Editing a nanobody against a very-short-patch-repair endonuclease

The starting design is a nanobody (VHH) that sits against a largely helical patch, and the strand beside it, on the very-short-patch-repair endonuclease from Bacteroidales. Every structure and every change in binding described here is a prediction, not a measurement.

Target sequence: MRNEDDKLMNRKDQKGNRKRLRRTATPSEKGLWKLLKELRPYGILFHRQHSIGKYIVDFYCPKIRLVIELDGQSHVGNEEYDIYREEYIKQVAGVRFLRYENKFVFEHPDCILADIKEIWNSCL

Starting nanobody: QLQLVESGGGLVQAGGSLRLSCTASGSASRMGWFRQGPGKEREFVAVIYLSVGKTYYVDSVKGRFTISRDNAKNTLYLQMNSLKSEDTAVYYCAAMSVIRGGRWYWGKGTRVTVSS

The two are predicted to dock like this:
Amino acid sequence: MRNEDDKLMNRKDQKGNRKRLRRTATPSEKGLWKLLKELRPYGILFHRQHSIGKYIVDFYCPKIRLVIELDGQSHVGNEEYDIYREEYIKQVAGVRFLRYENKFVFEHPDCILADIKEIWNSCL
Amino acid sequence: QLQLVESGGGLVQAGGSLRLSCTASGSASRMGWFRQGPGKEREFVAVIYLSVGKTYYVDSVKGRFTISRDNAKNTLYLQMNSLKSEDTAVYYCAAMSVIRGGRWYWGKGTRVTVSS
Repeated sequence: MRNEDDKLMNRKDQKGNRKRLRRTATPSEKGLWKLLKELRPYGILFHRQHSIGKYIVDFYCPKIRLVIELDGQSHVGNEEYDIYREEYIKQVAGVRFLRYENKFVFEHPDCILADIKEIWNSCL
Repeated sequence: QLQLVESGGGLVQAGGSLRLSCTASGSASRMGWFRQGPGKEREFVAVIYLSVGKTYYVDSVKGRFTISRDNAKNTLYLQMNSLKSEDTAVYYCAAMSVIRGGRWYWGKGTRVTVSS
């Protein structure tokens, strides 16, 4: 039953989606992915580049409905878009958001893992 | 919800010391201090990540300010040493809970005035 919600969020509608034409994973995205894989033995499974409605999110854990995104630099001209996108995703999927600056992945990886574990424990 | 109450503000001479306290009504993932000087935007001062015990400071206060937490009293502290006139501000205790959507909750603030 929960798989139907996951299938809706993991929609493979890639044709015509301009956001799917973005660059190869950055060093920060690769670094965060390595950290997230360390959580697999605890049953905490993330998907990369997951679709939620018309948007693609960086990392998503379906079991606790957690989105994690890397916020590389301030997007002064895109602040309204970022607010609208996040509110849309929260409304459509009922997800939690964690955002980290790119350098935070390398400087404070234990803080990221601690945040995720805290959310995980609150859900189970 | 999460309530934060600051105390310990006051008037102090430059070079002096002051300790701010903040009592929280519930659990948080991280707690910190922000400040707003006259005519300025609120700025980050210090934060502690409670589960791992790591602390971070804005460069202008490194070596002078120390953030700490007494878990038994559920109280956050900011020890401010070698105070400068530039430290004059309203200091706000803040807390964030990852289980509450990552939202920051704020106290009402406590005034610190550093006289020359």

Residues are numbered sequentially along each chain, not by an antibody scheme. The binder's Val98 and Ile99 lie against the surface formed by target Leu98, Asp115, Glu118, Ile119 and Ser122. Binder Ser29 hydrogen-bonds to that glutamate, and binder Arg30 forms a salt bridge with the aspartate. Farther along, the binder's Tyr49, Lys54 and Tyr56 cover the target's Phe104, His108, Asp110 and Cys111. Each round is compared with the baseline, the best design so far, which begins as this one.

In round 1, I99V leaves the nanobody a roughly equally good binder in the prediction. Valine is one carbon smaller than isoleucine but still rests on target Glu118 and Ser122. The pose shifts, and binder Lys54 gains contact with target Cys111. The baseline keeps Ile99.

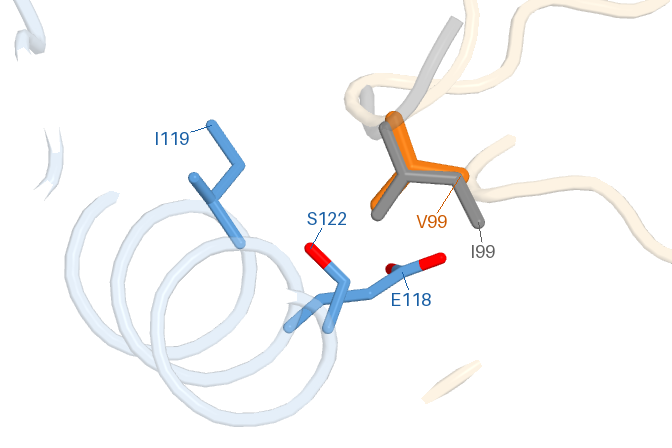
I99V beside target Glu118, Ile119 and Ser122, with the old side chain gray, the new one orange and target residues blue. In every panel, a dashed line is a polar contact in that particular model; some don't hold up in repeat predictions, and the text doesn't count them.

In round 2, Y49W is predicted to be about neutral for binding. Like tyrosine, tryptophan lies against target Phe104 and Cys111, and it adds a hydrogen bond to target Asp115. Binder Tyr56 also reaches Phe104. The added contacts bring no clear benefit, and the edit is set aside.

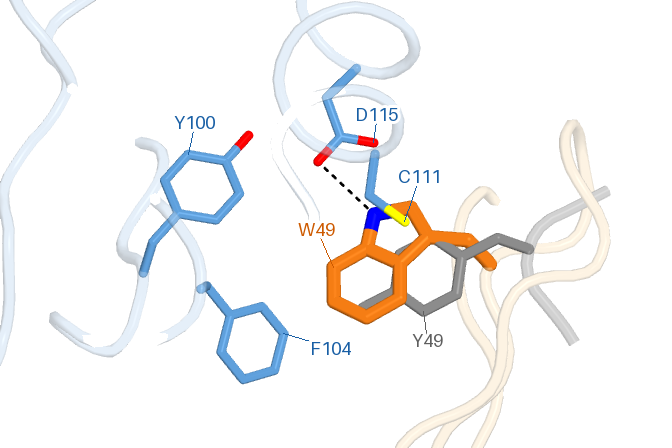
Y49W with target Tyr100, Phe104, Cys111 and Asp115.

As a result of R30S in round 3, predicted affinity decreases sharply. Arginine paired with target Asp115, whereas serine is short and uncharged, and the variant cannot be placed reliably on the target. Losing the salt bridge is the likely cause, and Arg30 stays.

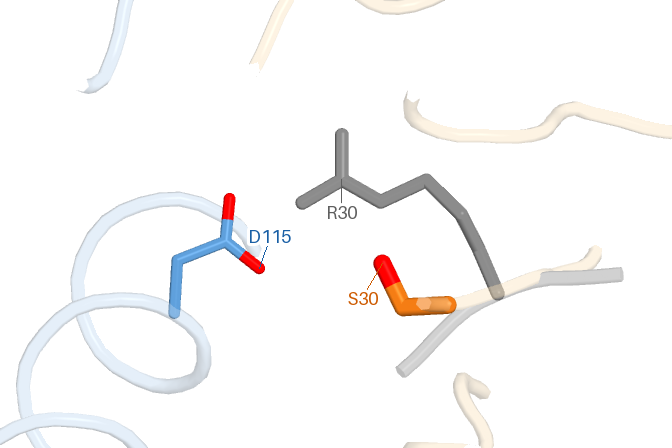
R30S with target Asp115.

In round 4, I99L renders the binder less potent in modelled binding and is dropped. Leucine keeps the contact with target Glu118 but trades Ser122 for Ile119. Isoleucine and valine both branch next to the backbone and leucine branches farther out, so shape may matter here as well as hydrophobicity.

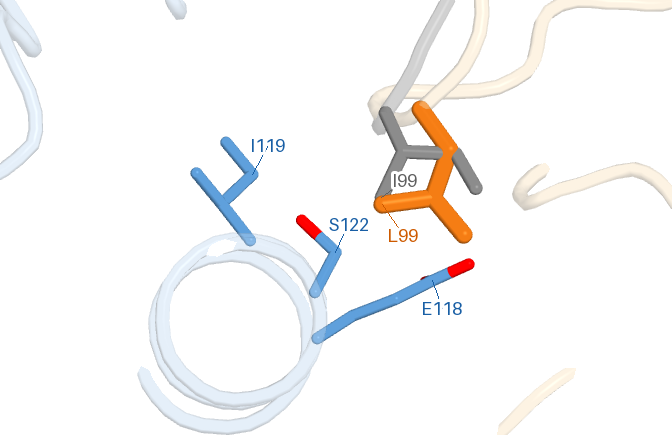
I99L with target Glu118, Ile119 and Ser122.

In round 5, S29G leaves a much weaker predicted binder. Glycine lacks the hydroxyl that serine can offer target Glu118, and it makes the backbone more flexible. Either could explain why no dependable pose emerges. The baseline retains Ser29.

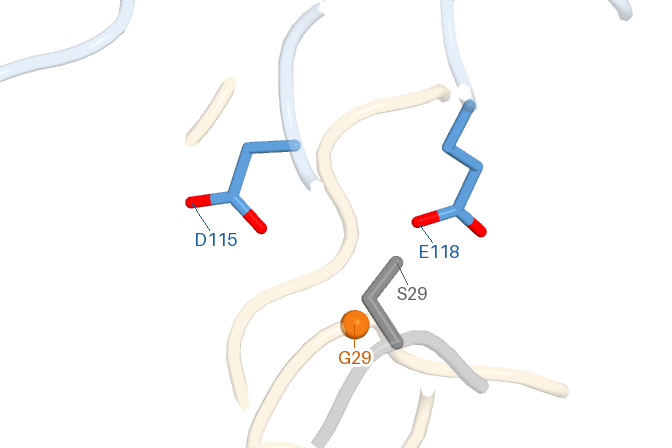
S29G with target Asp115 and Glu118.

For computed binding, I99R in round 6 is highly detrimental and is discarded. Isoleucine rested on target Glu118 and Ser122, while the arginine variant has no convincing placement. A positive charge near a glutamate looks attractive, but this spot probably needs a compact nonpolar group.

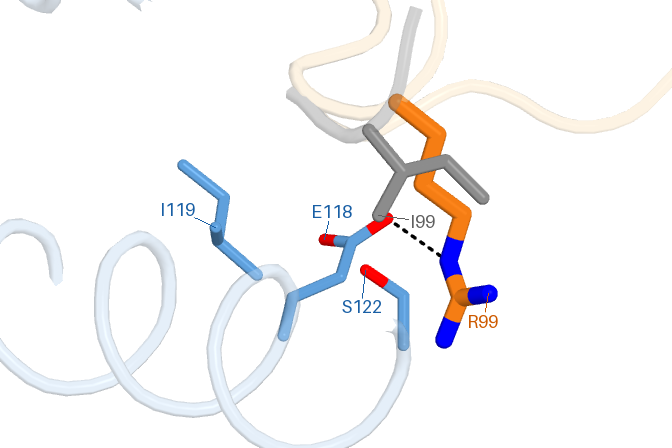
I99R with target Glu118, Ile119 and Ser122.

With R30S+I99V in round 7, expected affinity falls steeply, and the baseline stands. The pair removes the salt bridge to target Asp115 and trims the side chain on target Glu118 and Ser122, leaving the pose uncertain. The earlier single edits point to R30S as the cause.

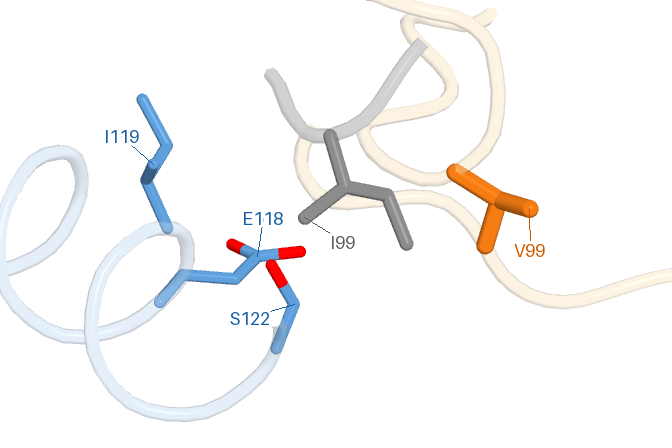
I99V from the round 7 variant, overlaid on the baseline pose, with target Glu118, Ile119 and Ser122.

In round 8, S51D is predicted to render the binder far less potent and is not kept. Serine only grazed target Ala114, yet with aspartate no reliable pose is found. A plausible reason is repulsion between the new negative charge and nearby target Asp115.

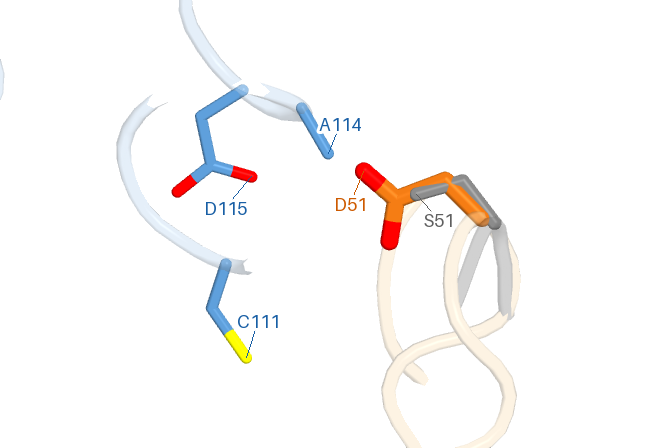
S51D overlaid on the baseline pose, with target Cys111, Ala114 and Asp115.

In round 9, V98G leaves the nanobody a far weaker binder by prediction. Valine nestled among target Leu98, Asp115, Glu118 and Ile119. Removing its side chain probably hollows out the middle of the interface, consistent with the lack of a clear pose. Val98 remains.

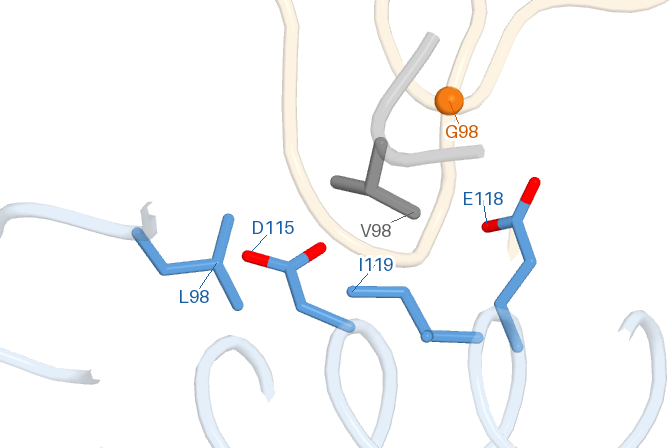
V98G overlaid on the baseline pose, with target Leu98, Asp115, Glu118 and Ile119.

For modelled binding, R30Y in round 10 is strongly detrimental. Tyrosine offers bulk and a hydroxyl but cannot form arginine's salt bridge with target Asp115, and its own contacts are uncertain. Together with the serine result, this suggests that the charge matters, and Arg30 is retained.

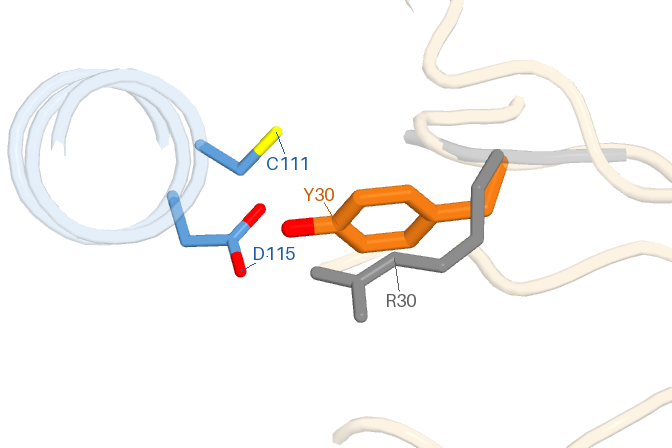
R30Y overlaid on the baseline pose, with target Cys111 and Asp115.

As a result of R30F+S51D in round 11, computed affinity decreases greatly, and neither edit is kept. The binder loses its charge pairing with target Asp115, gains an acid near target Ala114 and has no trustworthy pose. S51D was damaging alone, so phenylalanine's share cannot be judged.

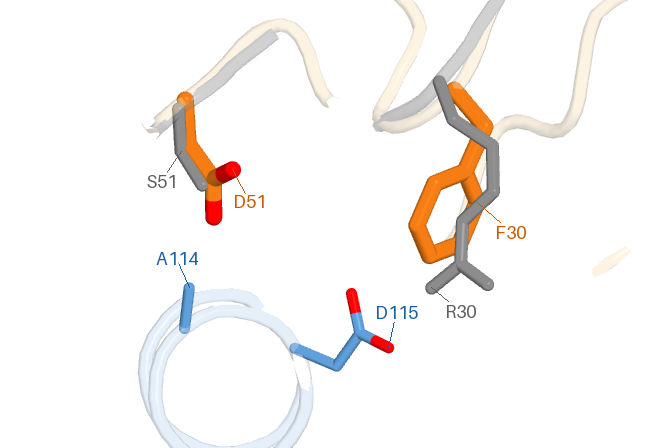
R30F+S51D overlaid on the baseline pose, with target Ala114 and Asp115.

In round 12, Y56L renders the binder more potent in predicted binding. Leucine gives up tyrosine's hydrogen bond to target His108 but still leans on that residue and now reaches target Phe104. Binder Lys54 also settles against target His108 and Cys111. A smaller nonpolar side chain seems to fit these rings better, and Y56L enters the baseline.

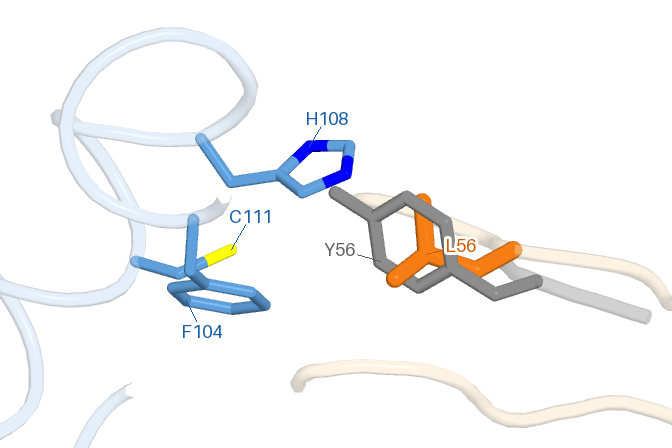
Y56L with target Phe104, His108 and Cys111.

In round 13, K54N+I99Y is expected to leave a much weaker binder. Lys54 touched target His108 and Cys111, hydrogen-bonded to that histidine and formed a salt bridge with target Asp110. Ile99 lay on target Glu118, Ile119 and Ser122. The variant cannot be positioned with confidence, and lost charge, added bulk or both could be responsible. The pair is dropped.

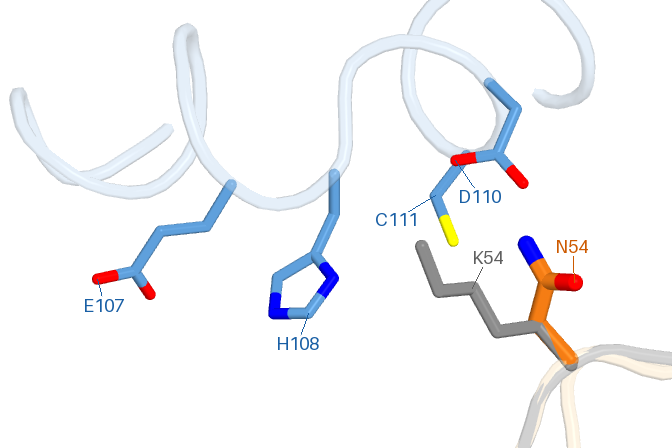
K54N overlaid on the baseline pose, with target Glu107, His108, Asp110 and Cys111.

For predicted binding, V52I in round 14 is beneficial. Valine only skimmed target Asp110 and Ala114, whereas isoleucine packs against both and against Cys111. The extra carbon appears to fill a small gap along the helix. The baseline now carries V52I+Y56L.

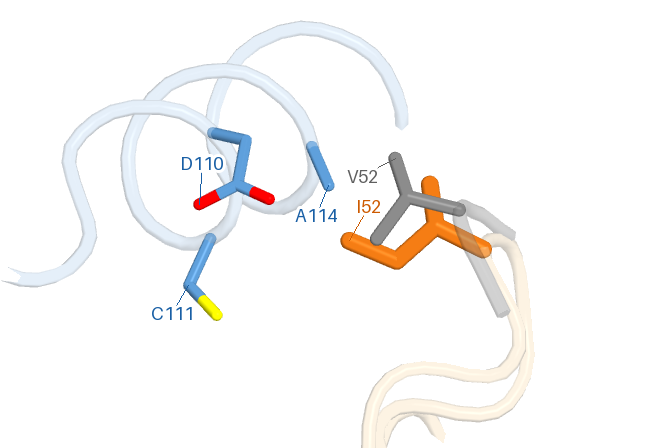
V52I with target Asp110, Cys111 and Ala114.

With I99V in round 15, modelled affinity roughly holds. Valine meets target Glu118 and Ser122 just as isoleucine does in this baseline, echoing round 1. With no clear gain, Ile99 stays.

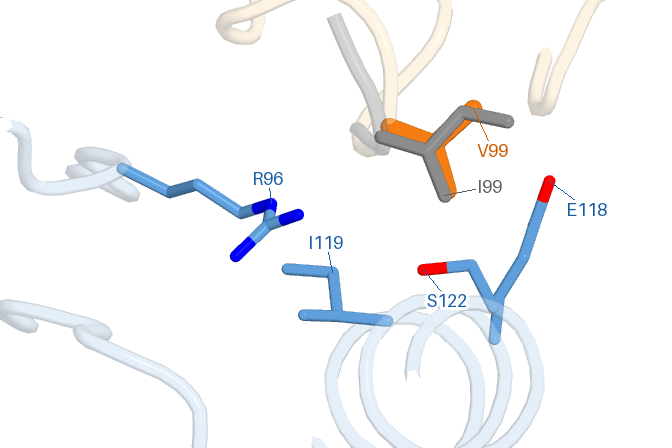
I99V with target Arg96, Glu118, Ile119 and Ser122.

In round 16, S29H renders the binder far less potent in the computation and is rejected. Serine hydrogen-bonded to target Glu118, and the histidine variant finds no credible pose. Histidine can donate a hydrogen bond too, but may be too bulky. Taken with glycine, it suggests that the position needs a side chain both small and polar.

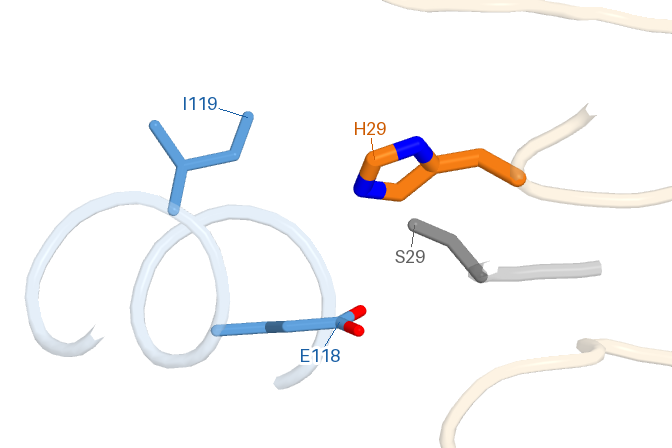
S29H with target Glu118 and Ile119.

In round 17, Y49W+G102S leaves a stronger predicted binder. In the baseline, Tyr49 rested only on target Cys111. Tryptophan keeps that contact, covers target Phe104 and hydrogen-bonds to target Asp115. Gly102 hardly reached target Phe97, while serine hydrogen-bonds to its backbone. Y49W alone was neutral on a different baseline and G102S is untested alone, so the credit stays with the pair. Both are carried forward, although binder Lys54 loses its packing against target Asp110.

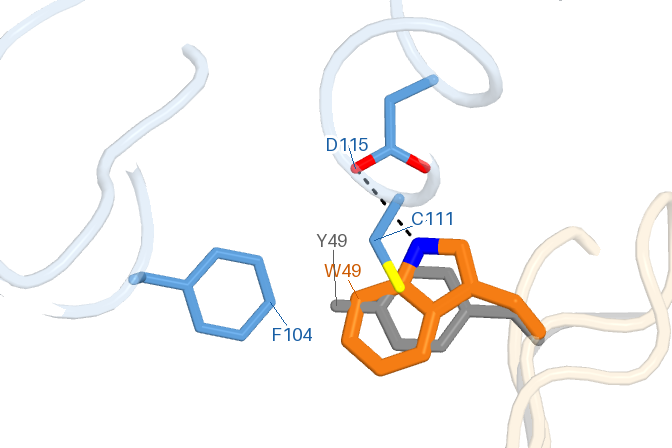
Y49W with target Phe104, Cys111 and Asp115.

For computed binding, K54L+V98W in round 18 is severely detrimental and is not adopted. Lys54 lay against target Cys111, and Val98 among target Leu98, Asp115, Glu118 and Ile119. The variant's placement is unresolved. Tryptophan may overfill the valine's site, and leucine removes a positive charge near an acidic surface, but the effects cannot be separated.

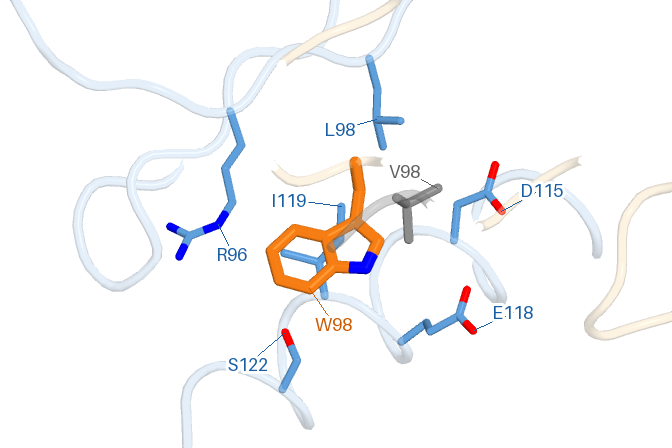
V98W with target Arg96, Leu98, Asp115, Glu118, Ile119 and Ser122.

The best design overall comes from round 17 and carries Y49W+V52I+Y56L+G102S. It is predicted to bind far better than the starting nanobody, though confidence in its modelled interface is only moderate.

Final nanobody: QLQLVESGGGLVQAGGSLRLSCTASGSASRMGWFRQGPGKEREFVAVIWLSIGKTLYVDSVKGRFTISRDNAKNTLYLQMNSLKSEDTAVYYCAAMSVIRGSRWYWGKGTRVTVSS

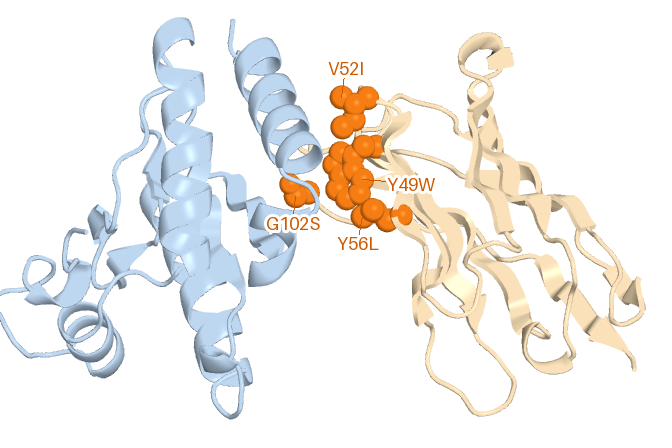
The final complex, with the target pale blue, the binder pale orange and side chains that differ from the start as orange spheres.

Against this target, the predictions favor a binder that answers the acidic helix with polar partners and surrounds them with closely fitted packing. Binder Arg30 supplies a positive charge for target Asp115, and binder Ser29 a small hydrogen-bond donor for target Glu118. Beside them, compact branched side chains are favored: valine at binder position 98, and isoleucine or valine at 99.

Around target Phe104, His108, Cys111 and Ala114, the predictions favor nonpolar coverage from binder Leu56 and Ile52. Binder Trp49 and Ser102 are favored together, pairing a broad ring with a hydroxyl that can reach the target's strand backbone. Lysine is the cautious choice at binder position 54, although it is only ever replaced alongside another edit.

In the binder, the predictions argue against removing the charge at 30, placing an acid at 51, using glycine or histidine at 29, emptying position 98, and putting leucine or arginine at 99. Large aromatic rings at 98 and 99 are also suspect, on the weaker evidence of paired edits.